# Editing a minibinder against a Lactococcus phage transcription repressor

The target is a phage transcription repressor from Lactococcus.

Target sequence: MDTQEHRAIIAANIKKYLQMSGIKQKDFASKIGIVPSTLSDYLNMRITPSQGVIQKMADILGVEKSDIDTTYKNKLSLNLDRLIDEALFYKKEIIEEKDREFFKKTLDAYFHSKNKN

Starting binder: SEREYRRRRMRIMAEIWDVVTERQPDPELAAALADFLRSLDAEQLARIARFVRAAPDEFVRLFRAQ

Here is the predicted structure of the unmutated complex.
């Protein structure tokens, strides 16, 4: 794997978990202890964050270092373990109509609330 | 613990996120999904994840219809 591919993996994972956490880039940089331009360099694949910086990112985002730098994580092995657990569940699966109804009601309430203001 | 709770929520959110973005790589959709998932507690996320695992295309279709 070349350097640019490695940077792309890290940047994509940082963007993903930032989006899911809702932490703004400026606040994230502050929590790490870096200036915003350094975070921008990571996200635009201009530099590679150190392992120490990745650990700080992981702690702030509520994930593991290996979720951000997946180079050392066996993605297939992790997916297989989760797929085995959920495939036993999924193979006999029956979506309970309760879960479908729950999703539709939750979705409807969320977007109705957002559209009100 | 708080750390374990946060990690569990993030793991479930990431699973749902991966399913949707793999099928529909649209940044605006991804942003809307993230906002929606953040509004939910871990129990709600787990129930939605069951739906996503069993009927991922239906989940994406219903979410996009909003």
């Amino acid at each position: 794997m070349d350097t640019q591919e490695h940077r792309a993996i890290i940047a994509a994972n940082i963007k993903k978990y930032l989006q899911m956490s809702g932490i703004k880039q400026k606040d994230f940089a502050s929590k790490i202890g870096i200036v915003p331009s350094t975070l921008s360099d990571y996200l635009n694949m201009r530099i590679t964050p150190s392992q120490g910086v990745i650990q700080k990112m992981a702690d702030i985002l509520g994930v593991e270092k290996s979720d951000i730098d997946t180079t050392y994580k066996n993605k297939l092995s992790l997916n297989l373990d989760r797929l085995i657990d959920e495939a036993l569940f999924y193979k006999k699966e029956i979506i309970e109509e309760k879960d479908r109804e729950f999703f539709k009601k939750t979705l409807d309430a969320y977007f109705h609330s957002k559209n009100k203001n | 613990s708080e750390r374990e709770y946060r990690r569990r929520r993030m793991r479930i959110m990431a699973e749902i996120w991966d399913v949707v973005t793999e099928r529909q790589p649209d940044p605006e959709l991804a942003a809307a999904l993230a906002d929606f998932l953040r509004s939910l507690d871990a129990e709600q996320l787990a129930r939605i994840a069951r739906f996503v695992r069993a009927a991922p295309d239906e989940f994406v279709r219903l979410f996009r219809a909003q």

None of these binders has been made or tested, so every structure and outcome here is a prediction.

## W17I and D18T

Would you expect this candidate to bind less well than the starting design, our first baseline? Yes, far weaker binding is predicted. In binder helix 1, Trp17 lies against target Lys16, Gln19 and Met20, while Asp18 forms a salt bridge with target Lys16. Both contribute less bulk or charge after editing, but with no reliable pose, the new contacts are unknown.

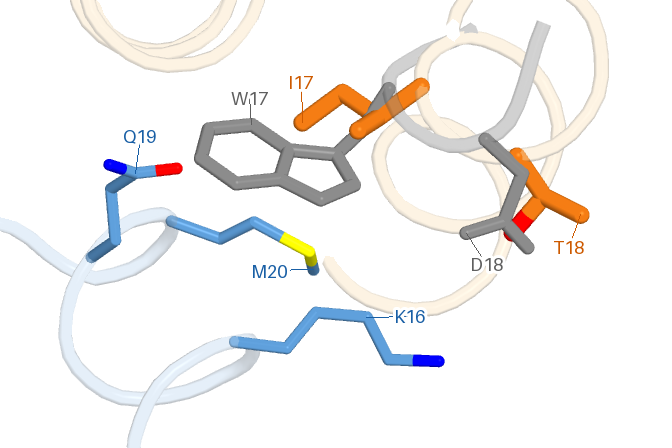
W17I and D18T near target Lys16, Gln19 and Met20, with old side chains gray, new ones orange and target residues blue. Each close-up shows one of several predicted models, with close polar atoms joined by dashes; the description keeps to bonds found in a majority of the models.

## R38N, R47V and A54F

Do these edits strengthen binding? No, predicted binding gets much weaker. Binder Arg38, in helix 2, hydrogen-bonds to the target's Gln19 backbone. In helix 3, Arg47 pairs with target Asp99 and Ala54 touches target Ile95. The candidate cannot be placed confidently, leaving the cause unresolved.

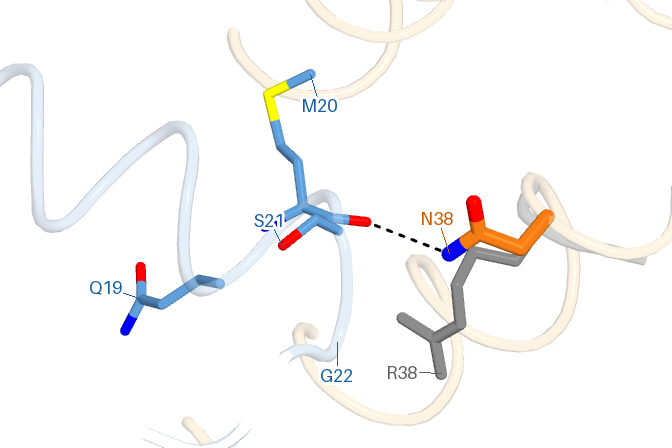
R38N beside target Gln19, Met20, Ser21 and Gly22.

## D35V and A55I

What comes of these edits? A large drop in predicted binding. Binder Asp35, in helix 2, gives up its salt bridge with target Lys114, and valine only grazes target Tyr110. The new loop isoleucine merely brushes target Glu96 and Arg100, so the added hydrophobic surface seems to buy little.

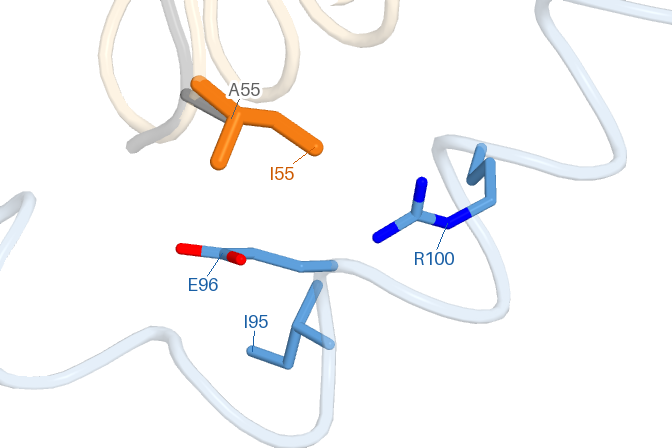
A55I with target Ile95, Glu96 and Arg100.

## R50K, A55F and Q66M

What does this trio do to affinity? It sharply lowers the predicted affinity. In the baseline, binder Arg50 in helix 3 pairs with target Asp99, Ala55 skims target Ile95, and terminal Gln66 rests on target Leu107 and Phe111. Lysine keeps the charge, yet no dependable pose emerges to explain the loss.

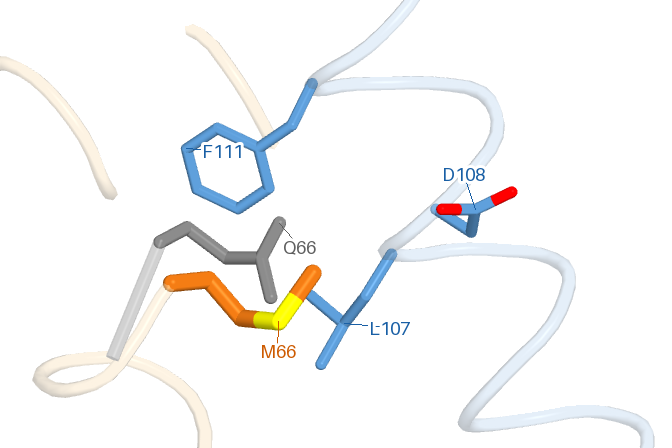
Q66M near target Leu107, Asp108 and Phe111.

## M10Q, W17N and F36Y

Is this candidate a tighter or looser binder than the baseline? Far looser, by prediction, and its placement is uncertain. Binder Met10 and Trp17 normally flank target Met20, while Phe36 meets target Phe103, Thr106, Leu107 and Tyr110. Each edit adds polarity to a largely hydrophobic contact, which plausibly hurts.

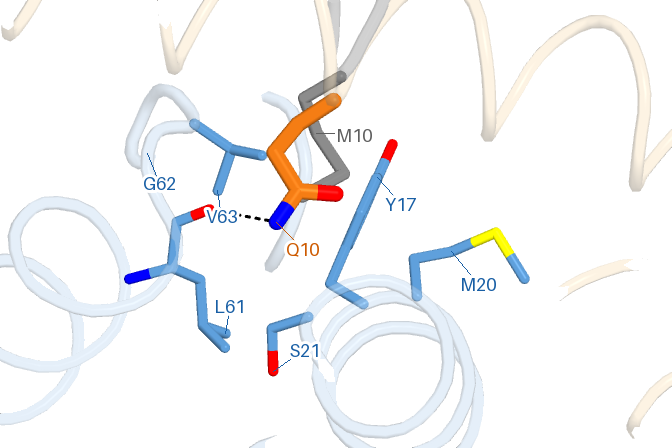
M10Q among target Tyr17, Met20, Ser21 and Val63.

## R47W, F51W and F63Y

Is this version a better binder? No, it is predicted to be much poorer. Binder Arg47 pairs with target Asp99, Phe51 sits against target Ile95, Arg100 and Phe103, and Phe63 in helix 4 contacts target Leu107 and Phe111. Larger rings may crowd this surface, though there is no trustworthy pose to confirm it.

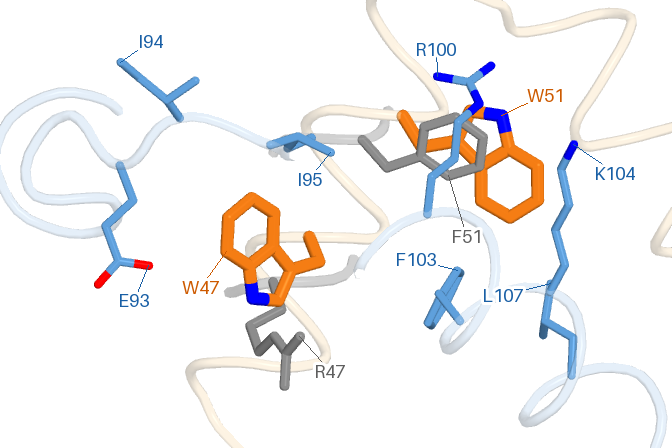
F51W and R47W near target Ile95, Arg100 and Phe103.

## R6I and R50Q

Should we anticipate weaker binding here? Yes, the prediction is weaker. Binder Arg6, in helix 1, loses its hydrogen bond to the target's Ile60 backbone, which an isoleucine side chain cannot make. Neutral Gln50 loses the salt bridge to target Asp99. Either could account for the decline.

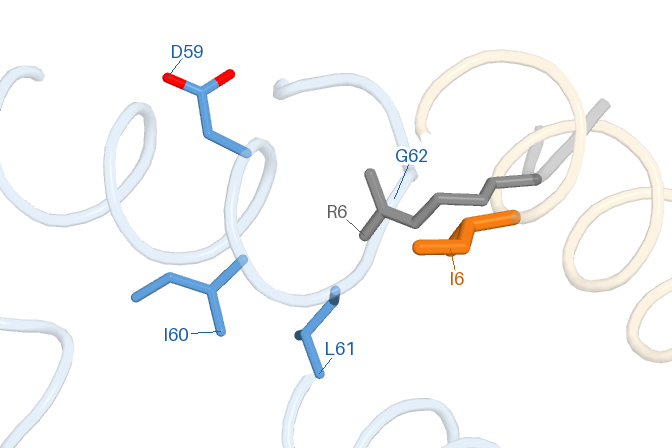
R6I beside target Asp59, Ile60, Leu61 and Gly62.

## V52A and L62E

Does this pair strengthen binding? Yes, predicted binding improves. Binder position 52, in helix 3, makes no lasting target contact either way. In helix 4, Glu62 keeps leucine's packing against target Phe103 and Lys104 and adds a salt bridge to that lysine, as does binder Glu58. Charge pairing is a plausible explanation, and both edits enter the baseline.

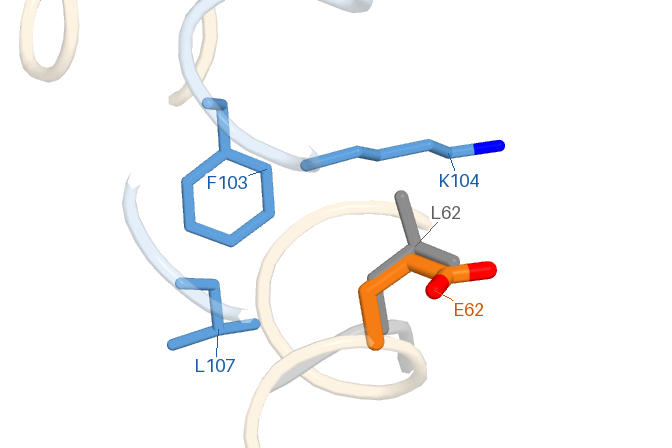
L62E with target Phe103, Lys104 and Leu107.

## M13G, D18T and Q24Y

How does binding change with these edits? The prediction improves, and all three carry forward. Binder Gly13 and Thr18 largely let go of target Met20 and Lys16, and the loop's Tyr24 makes no steady contact. Elsewhere, binder Arg3 now pairs with target Glu64, and Arg7 switches its salt bridge to target Asp67. The edited residues' own contacts do not explain the gain, but Asp18's salt bridge appears dispensable.

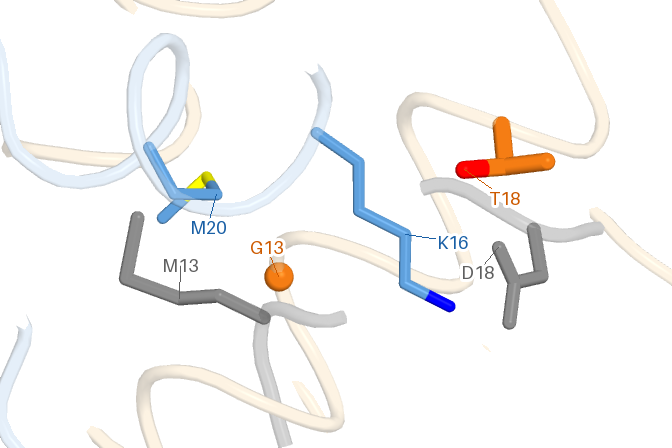
M13G and D18T near target Lys16 and Met20.

## R11M and F51L

What happens to affinity here? The predicted affinity is about unchanged, so the baseline stays. In binder helix 1, Met11 gives up arginine's salt bridges to target Asp67 and Asp81 but still packs against target Tyr17 and Asp67. It also removes a positive charge near target Lys73, perhaps offsetting the loss. Binder Leu51 retains only target Phe103.

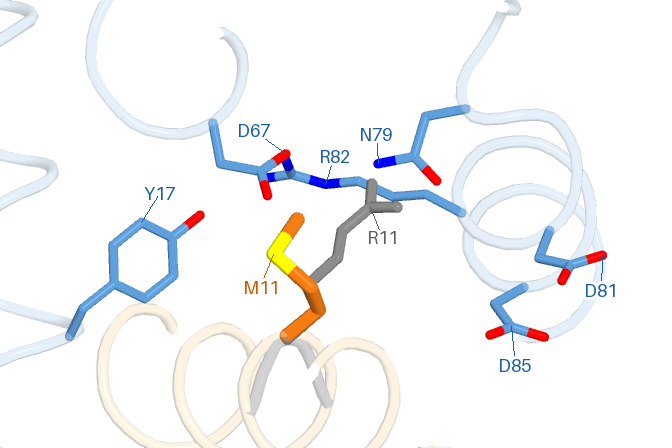
R11M with target Tyr17, Asp67 and Asp81.

## A14G and F59N

Is this candidate tighter or looser? Much looser in the prediction, with a different pose. Binder Ala14, in helix 1, packs against target Lys16 and Tyr17, whereas glycine scarcely reaches the target and can destabilize a helix. In helix 4, polar Asn59 loses phenylalanine's contact with target Phe103. Both losses could matter.

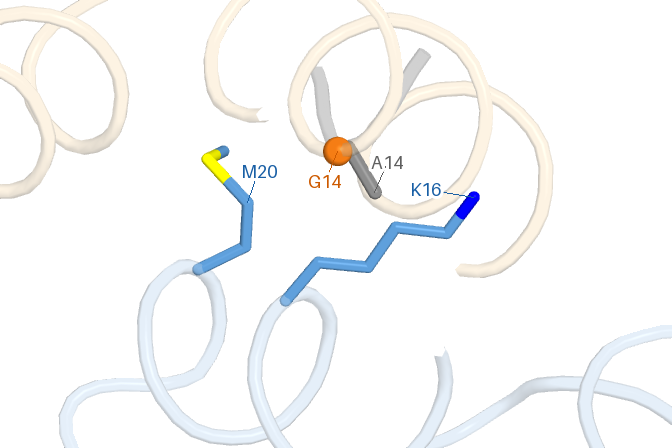
A14G near target Lys16 and Met20, with the old binder laid onto the new pose.

## R38W, A46V and E58Q

Does this version beat the baseline? No, it is predicted to bind far worse. Binder Trp38 loses arginine's hydrogen bond to the target's Gln19 backbone and most of its packing. Gln58 loses the salt bridge to target Arg100, and Val46 in helix 3 only skims target Ala87. Little seems to replace those polar links.

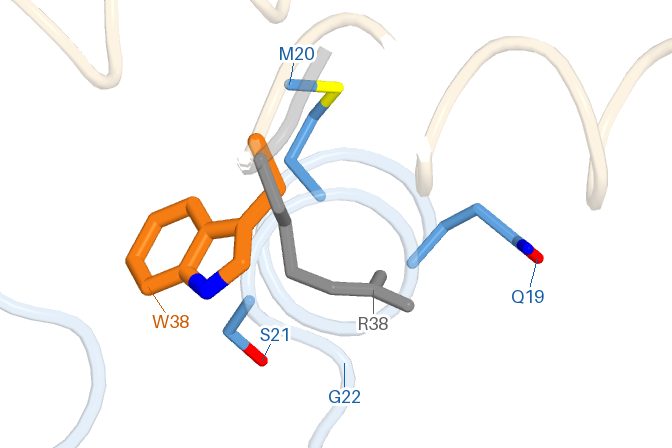
R38W beside target Gln19, Met20, Ser21 and Gly22.

## F36I, L37F and Q44H

Would you anticipate a weaker binder? Yes, a far weaker one is predicted. Binder Ile36 retains target Tyr110 but loses the ring's contacts with target Phe103, Thr106 and Leu107. Binder Phe37 and His44 keep their predecessors' partners, target Met20 and Phe102. That makes position 36 the likeliest cause, although it is not isolated.

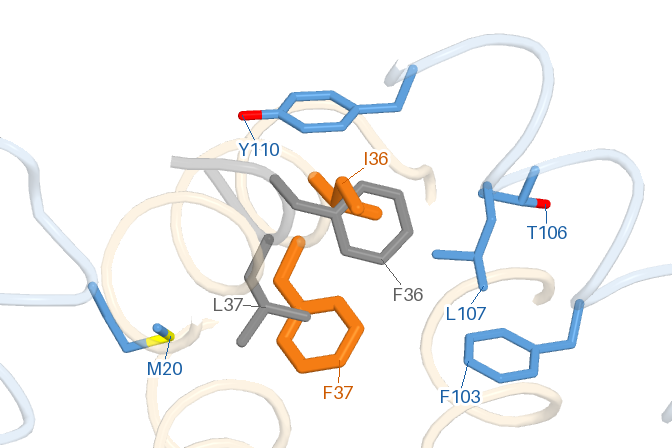
F36I and L37F with target Met20, Phe103, Thr106, Leu107 and Tyr110.

## R7Y, E15Y and E62Y

Do these tyrosines strengthen binding? Yes, predicted binding is stronger, and all three join the baseline. Binder Tyr7 trades a salt bridge with target Asp67 for a hydrogen bond and adds packing against target Val63, Leu80 and Ile84. Binder Tyr15 reaches target Leu88 and Phe89, where glutamate had no steady partner.

Binder Tyr62 gives up the salt bridge to target Lys104, but extends its packing to target Leu107 and hydrogen-bonds to target Asp108. Tyrosine probably suits these mixed surfaces because its ring covers hydrophobic residues while its hydroxyl can engage an acid.

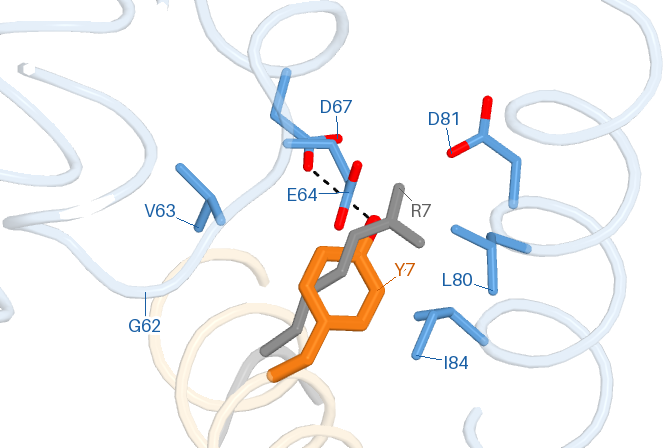
R7Y among target Val63, Glu64, Asp67, Leu80 and Ile84.

## R11T, F36W and F63Y

What is the outcome of this combination? A steep fall in predicted binding. Short Thr11 loses arginine's salt bridges and its packing against target Tyr17 and Ile84, and binder Ile12 and Tyr15 leave target Leu88. Binder Trp36 and Tyr63 keep their partners, so the disruption along helix 1 is the most visible suspect.

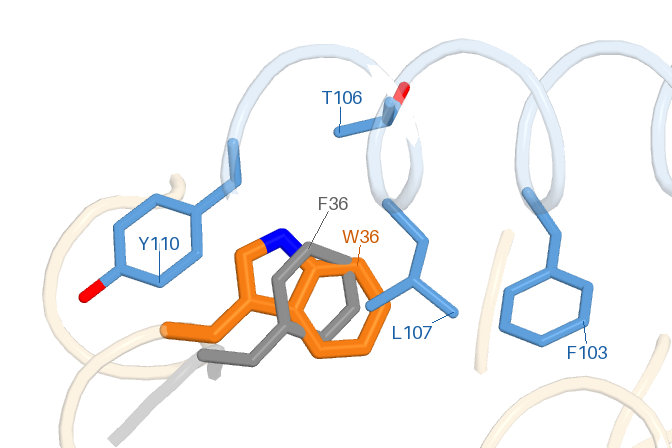
F36W with target Phe103, Thr106, Leu107 and Tyr110.

## A30P and F36Q

How do these helix 2 edits affect affinity? They greatly lower the predicted affinity, and the pose shifts. Binder Gln36 only brushes target Thr106, losing target Leu107 and Tyr110. Binder Pro30 grazes target Gln19 as alanine did, but proline may also distort the helix.

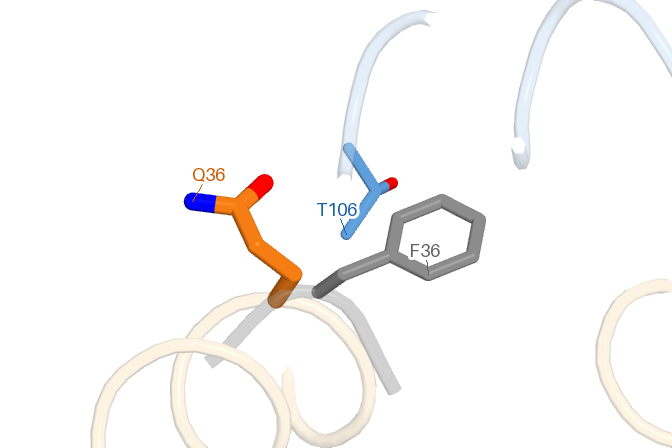
F36Q near target Thr106, with the old binder laid onto the new pose.

## R6Y, R11E and A14V

Is this a tighter or looser binder? It is predicted to be far looser. Binder Tyr6 moves the backbone hydrogen bond from target Ile60 to Leu61, and Val14 adds contact with target Met20. Binder Glu11 loses arginine's packing and salt bridges, and its negative charge is probably repelled by target Asp67 and Asp81.

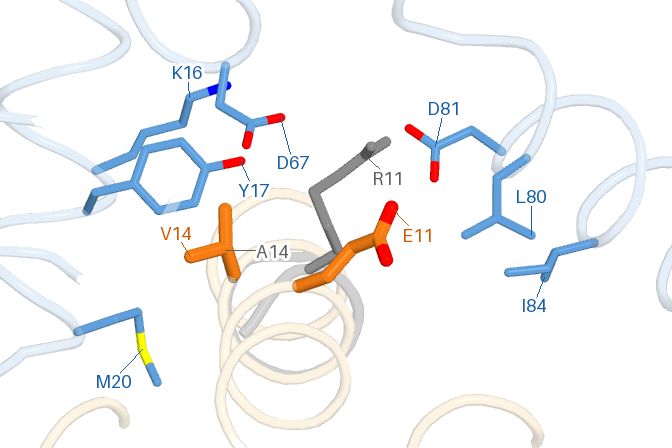
R11E and A14V near target Lys16, Tyr17, Met20, Asp67 and Asp81.

## What this target wants

The best design is the candidate that introduces R7Y, E15Y and E62Y, while inheriting M13G, D18T, Q24Y and V52A. It is predicted to bind far better than the start, with a confidently modelled interface.

Final sequence: SEREYRYRRMRIGAYIWTVVTERYPDPELAAALADFLRSLDAEQLARIARFARAAPDEFVRYFRAQ

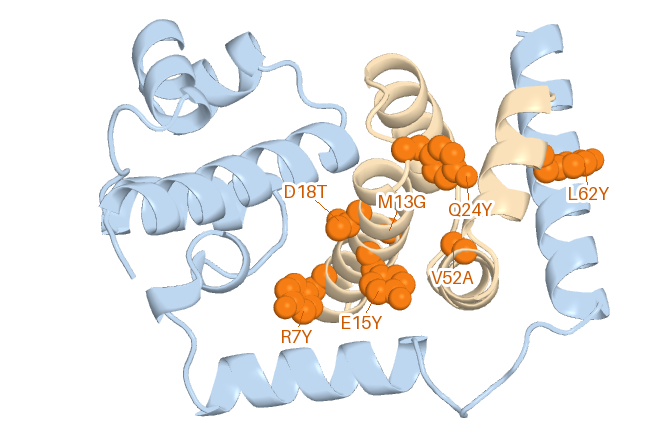
The final complex, with the target pale blue, the binder pale orange and side chains that differ from the start as orange spheres.

Because edits always come in groups, preferences at single positions are inferences. Along binder helix 1, the predictions favor tyrosines at 7 and 15, covering the target's Leu80, Ile84, Leu88 and Phe89. Position 11 seems to need a long side chain without negative charge, such as arginine or methionine. They also favor keeping binder Met10, Ala14 and Trp17 against the target's Lys16 to Ser21 stretch, with Arg6 and Arg38 bonding to its backbone.

Against the target's Phe102 to Phe111 stretch, the predictions favor hydrophobic packing from binder Phe36, Ile48, Phe51, Phe59 and Phe63, with leucine apparently tolerated at 51. Binder position 62 does well with a polar tip, as in glutamate or tyrosine, and Glu58 complements target Arg100.

The predictions discourage polar replacements in these hydrophobic contacts, a short or acidic residue at binder position 11, and replacing binder Phe36, since every candidate that does so fares far worse.